The target is a HicA family addiction module toxin from unclassified Candidatus Riflebacteria.

Target sequence: MTKVPRITAKELISVLEKMGFKQIRQTGSHRIFRNEHGVRATVPDHPGKIIHPKIIKTILQDTDLQLEDFIKLI

Starting minibinder: SSYTKRDLERFLRFLKRELRRHPRRFKRNFPRYKRRFERILNDVARQAGGSGSSSSGSSSSDDVATDDDITAFRNELYYLESAVEEL

The predicted pose of the binder on its target:
Amino acid sequence: MTKVPRITAKELISVLEKMGFKQIRQTGSHRIFRNEHGVRATVPDHPGKIIHPKIIKTILQDTDLQLEDFIKLI
Amino acid sequence: SSYTKRDLERFLRFLKRELRRHPRRFKRNFPRYKRRFERILNDVARQAGGSGSSSSGSSSSDDVATDDDITAFRNELYYLESAVEEL
């Protein structure tokens, strides 16, 4: 029933920061985030553009977050 | 194989320009473009995984992709695929 949220990079970055991720580098249009456990998240920053659903799914898998918990932080 | 991070960046810029300027031609050619992009990306990724056997020419270190670069390249291909599907 719960669908992958359709959010921008700004919204995704806000959620990652709430989870303790900090930007550690940038490569092209992508910002690289890392938390204290060494988990990485790679965020495409195309202003105003909705992030591709496969990318959101990849980030949830890499961060081991449940979709419903992720949505609460938006 | 001889492909570098810079080669893939250049190919990506070409693909984005083709999509913008010639969208129908781009859609028609996209299966070939995707296969070539993936082959080059795999070659670049293989070089990144072999960090102990770096290429000669230390001034070319920016030509060696990191794992983050590889992820970023894959993400850009997703956006191109979506754009083609919308055509």

All structures and binding outcomes here were predicted by computer, not measured.

## Round 1

The binder received leucine in place of Glu9, which had no steady target contact, and isoleucine in place of Asn75, which hydrogen-bonded to the target's His30 and packed against His30 and Ile55. As a result, predicted affinity fell sharply. No reliable binding pose emerged. Isoleucine's side chain cannot hydrogen-bond, making position 75 the likelier cause.

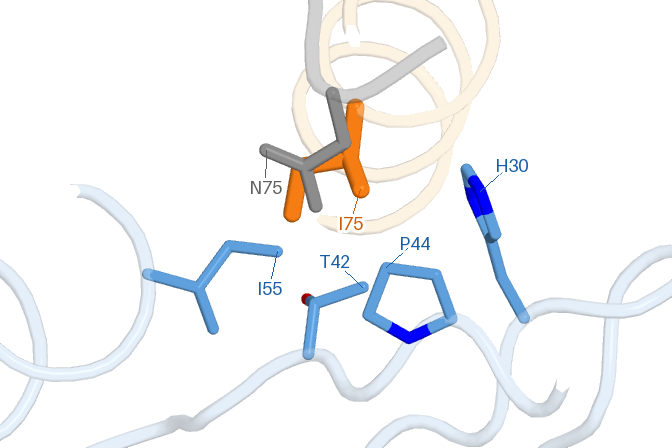
Isoleucine in place of Asn75 beside the target's His30 and Ile55, with the old side chain gray, the new one orange and target residues blue. Here and below, any dashes link polar atoms that lie close in one sampled model; the discussion ignores those that don't recur across predictions.

## Round 2

Leucine replaced both Lys5, which grazed the target's Thr27, and Tyr78, which lay against its His52, Lys54 and Ile55. The variant seemed, in the model, to bind about as strongly as the baseline, which was retained. Leu5 made no lasting contact, but Leu78 kept all three partners, suggesting that nonpolar bulk mattered more there than an aromatic ring.

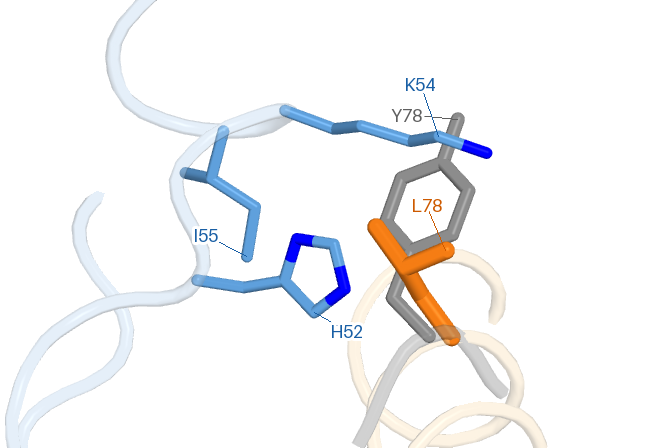
Leucine in place of Tyr78, with the target's His52, Lys54 and Ile55.

## Round 3

Valine went in place of Ile70, which had no steady target contact, and glycine in place of Ser82, which hydrogen-bonded to the target's His52. Versus the baseline, this pair was predicted to bind better, and both mutations were carried forward. Neither new residue engaged the target, and the binder's Tyr79 lost its hydrogen bond to the His52 backbone. The contacts did not explain the gain.

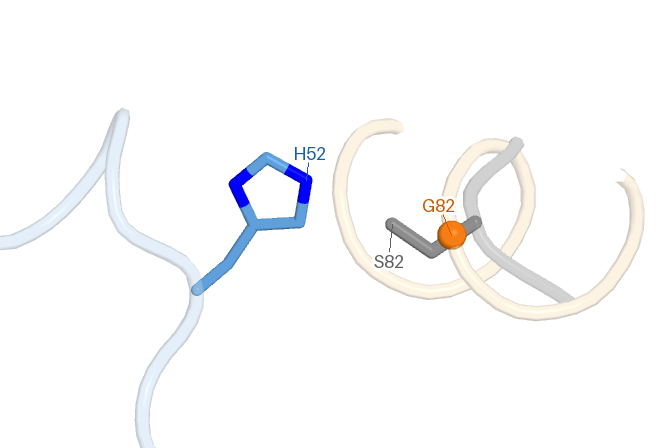
Glycine in place of Ser82, with the target's His52.

## Round 4

This round put glutamate in place of Thr66, a loop residue brushing the target's Arg25, and methionine in place of Ala72, which sat against its His30. The pair amounted to a downgrade in predicted binding and was dropped. Glu66 made a backbone hydrogen bond with the target's Arg40, and Met72 touched Thr27 and His30. However, the binder's Asn75 and Glu76 lost hydrogen bonds to His30 and Ser29, respectively, perhaps because methionine crowded that patch.

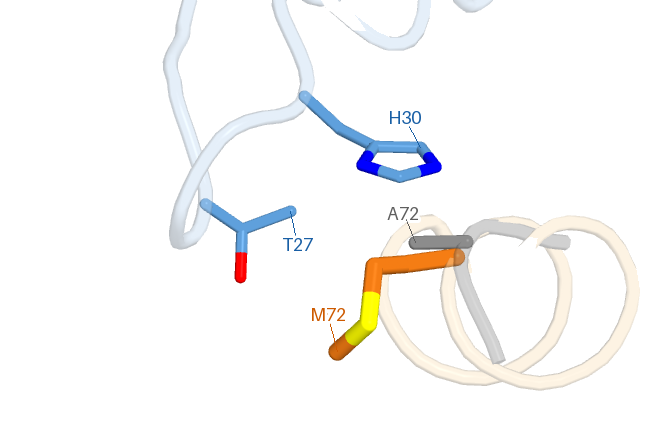
Methionine in place of Ala72, with the target's Thr27 and His30.

## Round 5

Glutamate replaced Asn75, the partner of the target's His30 and Ile55, and glutamine replaced Tyr79, which rested on its Pro44, His46, Lys49 and Ile55. Scoring suggested much poorer binding. The model could not place the binder with confidence. A longer, charged residue may have fitted badly at position 75, although tyrosine's lost packing could also have contributed.

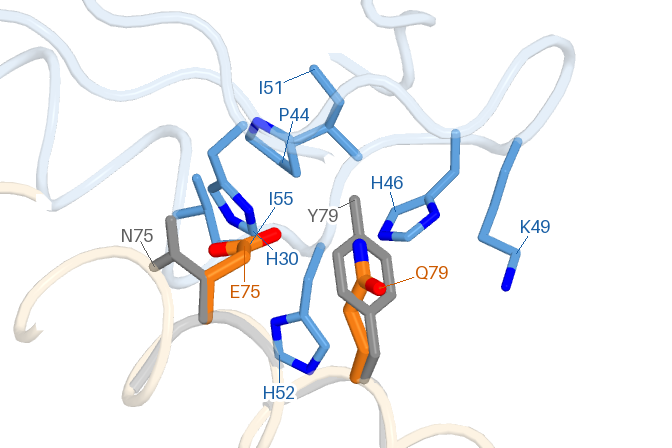
Glutamate in place of Asn75 and glutamine in place of Tyr79, overlaid on the earlier pose near the target's His30, Pro44 and Ile55.

## Round 6

Glutamine went in place of Asp68, which formed salt bridges with the target's Arg25 and Arg40 and touched Ile32. Valine replaced Tyr79 and its broad contact around the target's Pro44. With these mutations, computed affinity dropped steeply. No dependable pose was found. Neutral glutamine cannot form salt bridges, and valine offers little reach, so either could have been responsible.

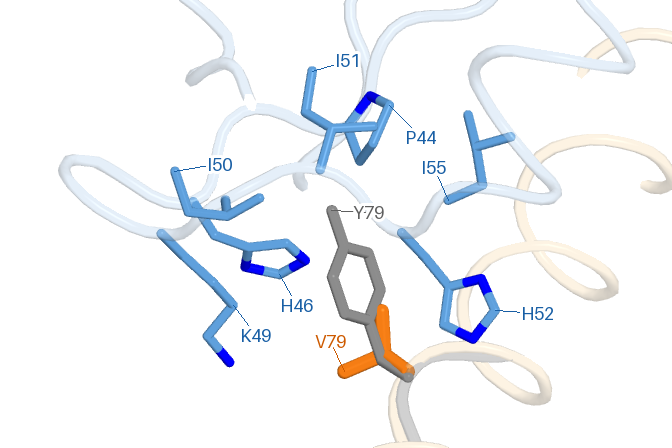
Valine in place of Tyr79, overlaid on the earlier pose near the target's Pro44, His46, Lys49 and Ile55.

## Round 7

Aspartate replaced Asn75, next to the target's His30 and Ile55, and glutamine replaced Tyr78, next to its His52, Lys54 and Ile55. The modelled variant appeared to bind far less strongly than the baseline. Its placement was uncertain. Aspartate matches asparagine in size but adds charge and lacks the amide hydrogen-bond donor, while glutamine probably covered Ile55 less well than tyrosine or leucine.

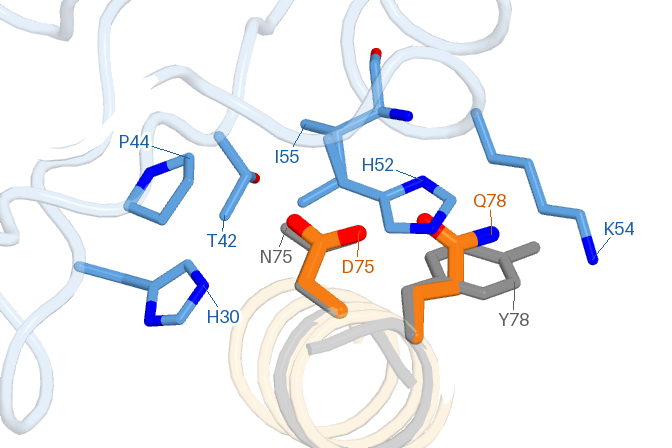
Aspartate in place of Asn75 and glutamine in place of Tyr78, overlaid on the earlier pose near the target's His30, Lys54 and Ile55.

## Round 8

The binder took glutamate in place of Asp68, which bridged the target's Arg25 and Arg40, and lysine in place of Asn75, which bonded to its His30. Against the baseline, predicted binding was much worse. No convincing complex formed in the model. Glutamate preserved the charge, so its extra length, or lysine's size and positive charge, may have been the problem.

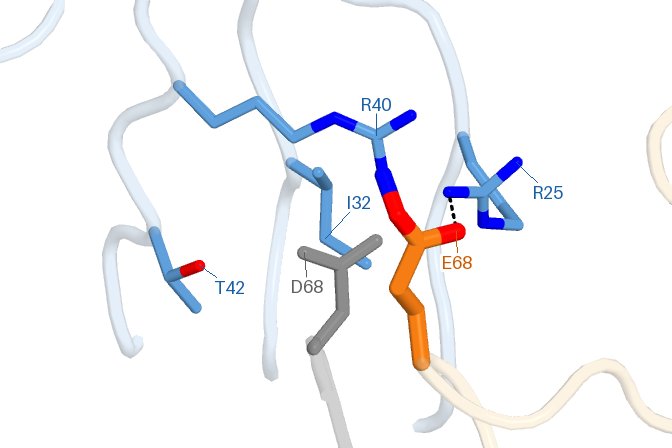
Glutamate in place of Asp68, with the target's Arg25, Ile32 and Arg40.

## Round 9

Glutamate replaced Thr66, in light contact with the target's Arg25, and aspartate replaced Tyr78, which covered its His52, Lys54 and Ile55. This was a major downgrade to expected binding. The pose was unresolved. Glu66 had allowed a pose in round 4, so suspicion fell on the short, charged aspartate beside nonpolar Ile55.

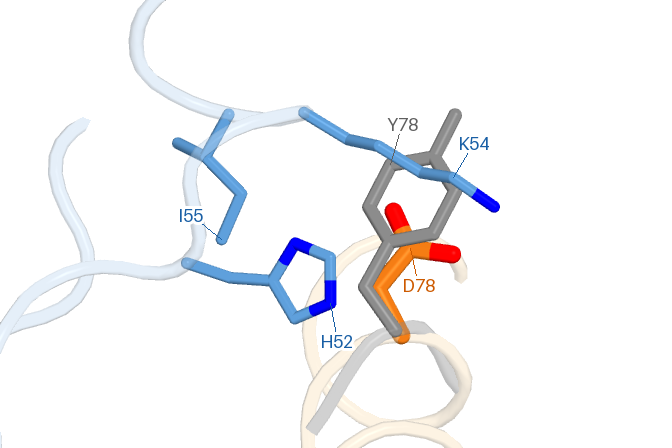
Aspartate in place of Tyr78, overlaid on the earlier pose near the target's His52, Lys54 and Ile55.

## Round 10

Aspartate went in place of Glu76, which hydrogen-bonded to the target's Ser29 and His46 and touched His30. Glutamate replaced Tyr79, which lay against the target's Pro44, His46, Lys49 and Ile55. The calculation suggested better binding, and this variant became the baseline.

Asp76 hydrogen-bonded to His30, while Glu79 took over the bond to His46 and still packed against Pro44 and Ile55. The binder's Ala72 gained a backbone hydrogen bond with His30, although Asn75 lost its bond to that histidine and Tyr78 lost contact with His52. The two acids may together have suited the histidines better, but neither was tested alone.

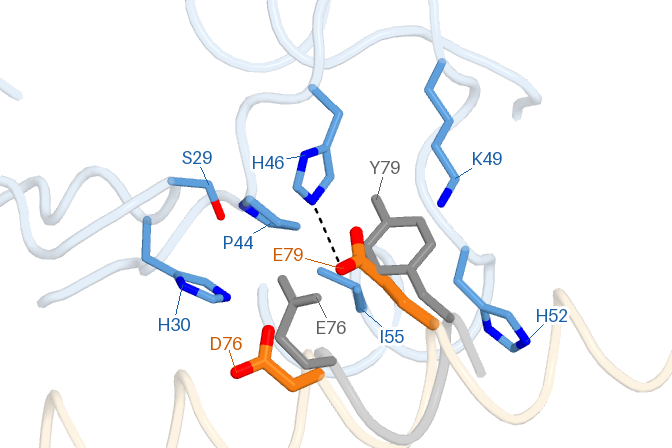
Aspartate in place of Glu76 and glutamate in place of Tyr79, with the target's His30, Pro44 and His46.

## Round 11

Aspartate replaced Thr66, now hydrogen-bonded to the target's Arg25, and glutamate replaced Asp69, now only skimming its Thr27. As a result, predicted affinity increased, and both mutations joined the baseline. Each new residue formed a salt bridge with Arg25. Together with the binder's Asp68, they gathered negative charge around this arginine, a plausible source of the gain.

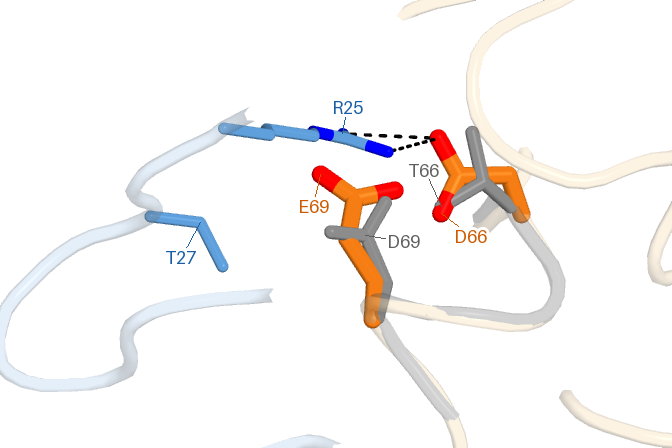
Aspartate in place of Thr66 and glutamate in place of Asp69, with the target's Arg25 and Thr27.

## Round 12

Tyrosine went in place of Asp68, the partner of the target's Arg25, Arg40 and Ile32, and serine in place of Glu85, which grazed its His52. The variant seemed, by prediction, to bind far more weakly than the baseline. Ser85 had no steady contact. Tyr68 packed against the target's Ile24, Ile32 and Arg40, but both salt bridges vanished, as did contacts from the binder's Ser51, Ala72 and Asn75. Added packing apparently could not replace charge pairing.

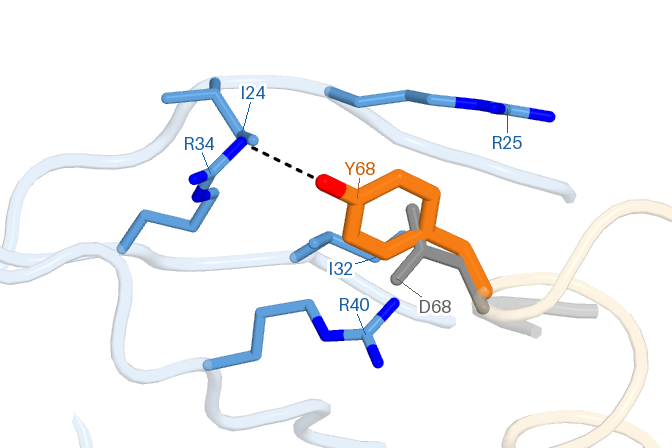
Tyrosine in place of Asp68, with the target's Ile24, Arg25, Ile32 and Arg40.

## Round 13

Arginine replaced Thr71, which touched the target's Thr42, and histidine replaced Glu79, which touched its Pro44 and hydrogen-bonded to His46. Relative to the baseline, modelled binding was far worse. Arg71 kept Thr42, reached the target's Thr58 and formed a salt bridge with its Asp62. However, His79 only brushed His46 and Lys49, and the binder's Ala72 lost its backbone bond with His30. The lost hydrogen bonds may have outweighed the new salt bridge.

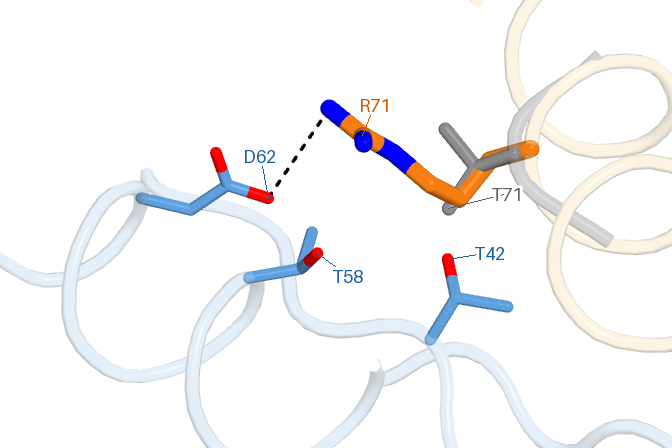
Arginine in place of Thr71, with the target's Thr42, Thr58 and Asp62.

## Round 14

Aspartate replaced both Asn75, which now hydrogen-bonded to the target's Thr42 backbone and touched His30 and Ile55, and Tyr78, which packed against its Lys54 and Ile55. The pair was a severe downgrade in computed binding. No trustworthy pose remained. Two charges beside Ile55 were probably costly, and aspartate could not donate a hydrogen bond as asparagine can.

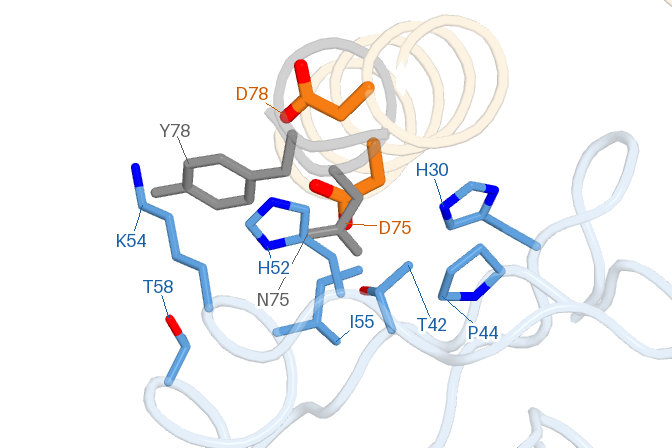
Aspartate in place of both Asn75 and Tyr78, with the target's His30, Thr42, Lys54 and Ile55.

## Round 15

Aspartate went in place of Tyr78, which covered the target's Lys54 and Ile55, and serine in place of Glu79, which met its Pro44 and His46. Scoring pointed to much poorer predicted binding. The binder could not be positioned reliably. Both side chains were shortened, probably sacrificing nonpolar packing and the reach to His46.

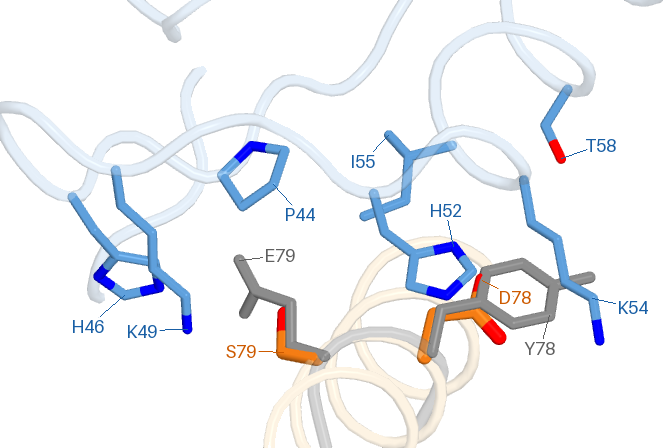
Aspartate in place of Tyr78 and serine in place of Glu79, overlaid on the earlier pose near the target's His46, Lys54 and Ile55.

## Round 16

Alanine replaced Ser51, a loop residue against the target's Arg40, and aspartate replaced Glu69, which paired with its Arg25. Following these mutations, predicted affinity decreased. Asp69 kept the salt bridge and added a hydrogen bond to the target's Thr27, while Ala51 lost Arg40. That lost contact may have mattered, though a preference for the longer acid was also possible.

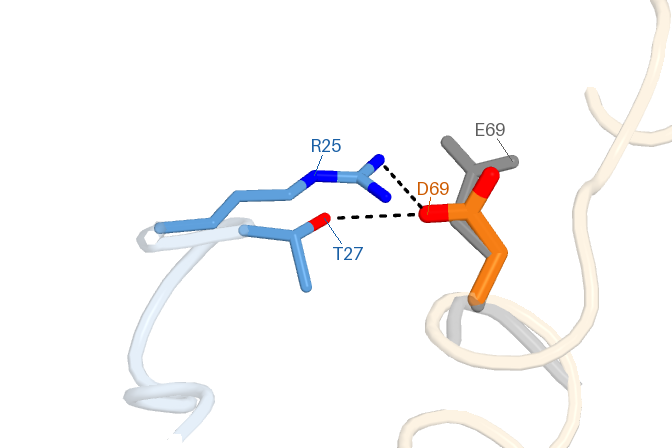
Aspartate in place of Glu69, with the target's Arg25 and Thr27.

## Round 17

Arginine went in place of Asp68, between the target's Arg25 and Arg40, and glutamine in place of Tyr78, against its Lys54 and Ile55. The variant appeared in the model to bind much less strongly than the baseline. No credible pose was obtained. A positive charge between two arginines would be expected to repel, and glutamine probably weakened the packing too.

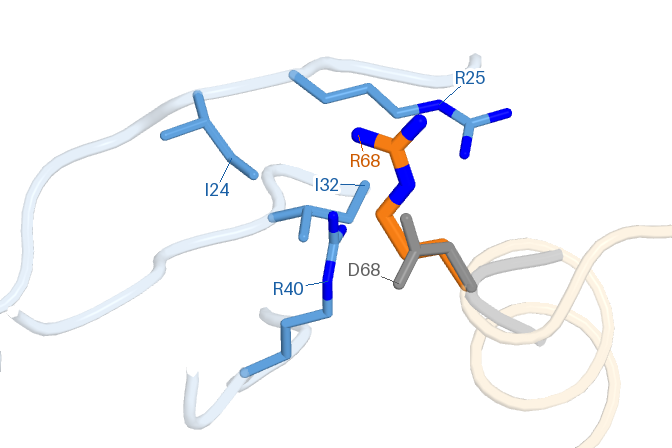
Arginine in place of Asp68, overlaid on the earlier pose near the target's Arg25, Ile32 and Arg40.

## Round 18

Two starting residues returned: aspartate in place of Glu69, the partner of the target's Arg25, and tyrosine in place of Glu79, the partner of its Pro44 and His46. Versus the baseline, binding was predicted to be far worse. Asp69 engaged Arg25 and Thr27, but Tyr79 found no steady contact. The binder's Ser51, Ala72 and Asn75 lost interactions, and its Lys5 approached the like-charged Arg25. Tyrosine had packed well earlier, so its fit seemed to depend on the surrounding residues.

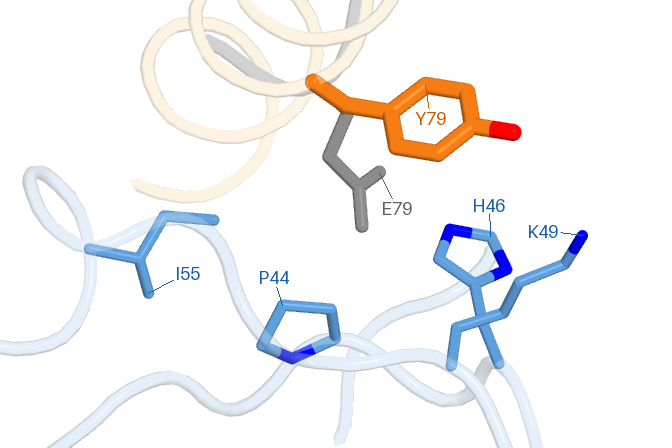
Tyrosine in place of Glu79, with the target's Pro44, His46, Lys49 and Ile55.

## Round 19

Aspartate replaced Asn75, which bonded to the target's Thr42 backbone, and lysine replaced Glu79, which bonded to its His46. This counted as a large downgrade to predicted binding. The model settled on no clear pose. Both hydrogen bonds were probably compromised, and lysine would bring positive charge near the target's Lys49.

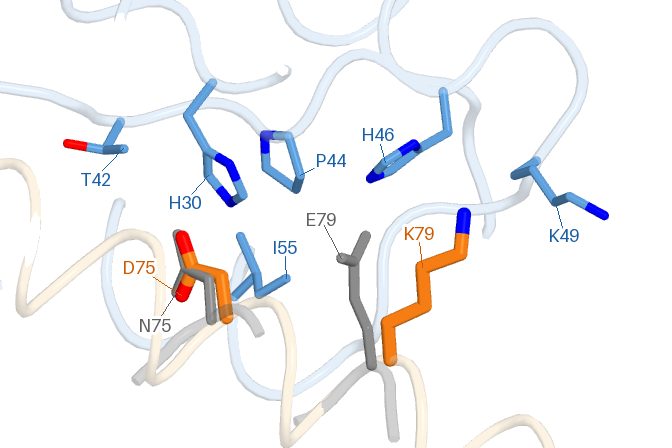
Aspartate in place of Asn75 and lysine in place of Glu79, with the target's Thr42, His46 and Lys49.

## The final design

The best design was the baseline from round 11, with a confidently modelled interface and far better predicted binding than the start. It carried Val70 and Gly82 from round 3, Asp76 and Glu79 from round 10, and Asp66 and Glu69 from round 11.

Final sequence: SSYTKRDLERFLRFLKRELRRHPRRFKRNFPRYKRRFERILNDVARQAGGSGSSSSGSSSSDDVADDDEVTAFRNDLYELEGAVEEL

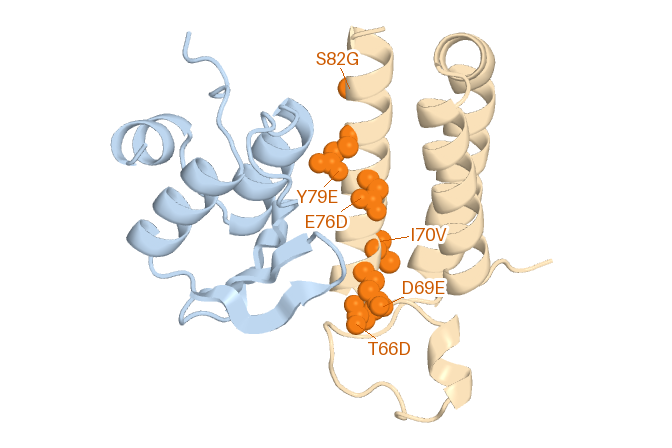
The final complex, with the target pale blue, the binder pale orange and side chains that differ from the start as orange spheres.

## What the target wanted

The predictions favored acids on and just before the binder's fourth helix: Asp66, Asp68 and Glu69 around the target's Arg25, with Asp68 also bridging Arg40. Further along, they favored small Ala72 against the target's His30, neutral Asn75 bonding to its Thr42 backbone, and tyrosine or leucine at position 78 over its Lys54 and Ile55. Glu79, introduced alongside Asp76, reached the target's His46. The binder's Ser51, Thr71 and Glu81 added contacts with Arg40, Thr42 and Lys54, respectively.

The predictions disfavored variants that replaced Asp68 or Asn75, put glutamine or aspartate at position 78, or gave up Glu79 once it was in place. Because mutations always came in pairs, these preferences remained inferences, strongest where the same pattern recurred with different partners.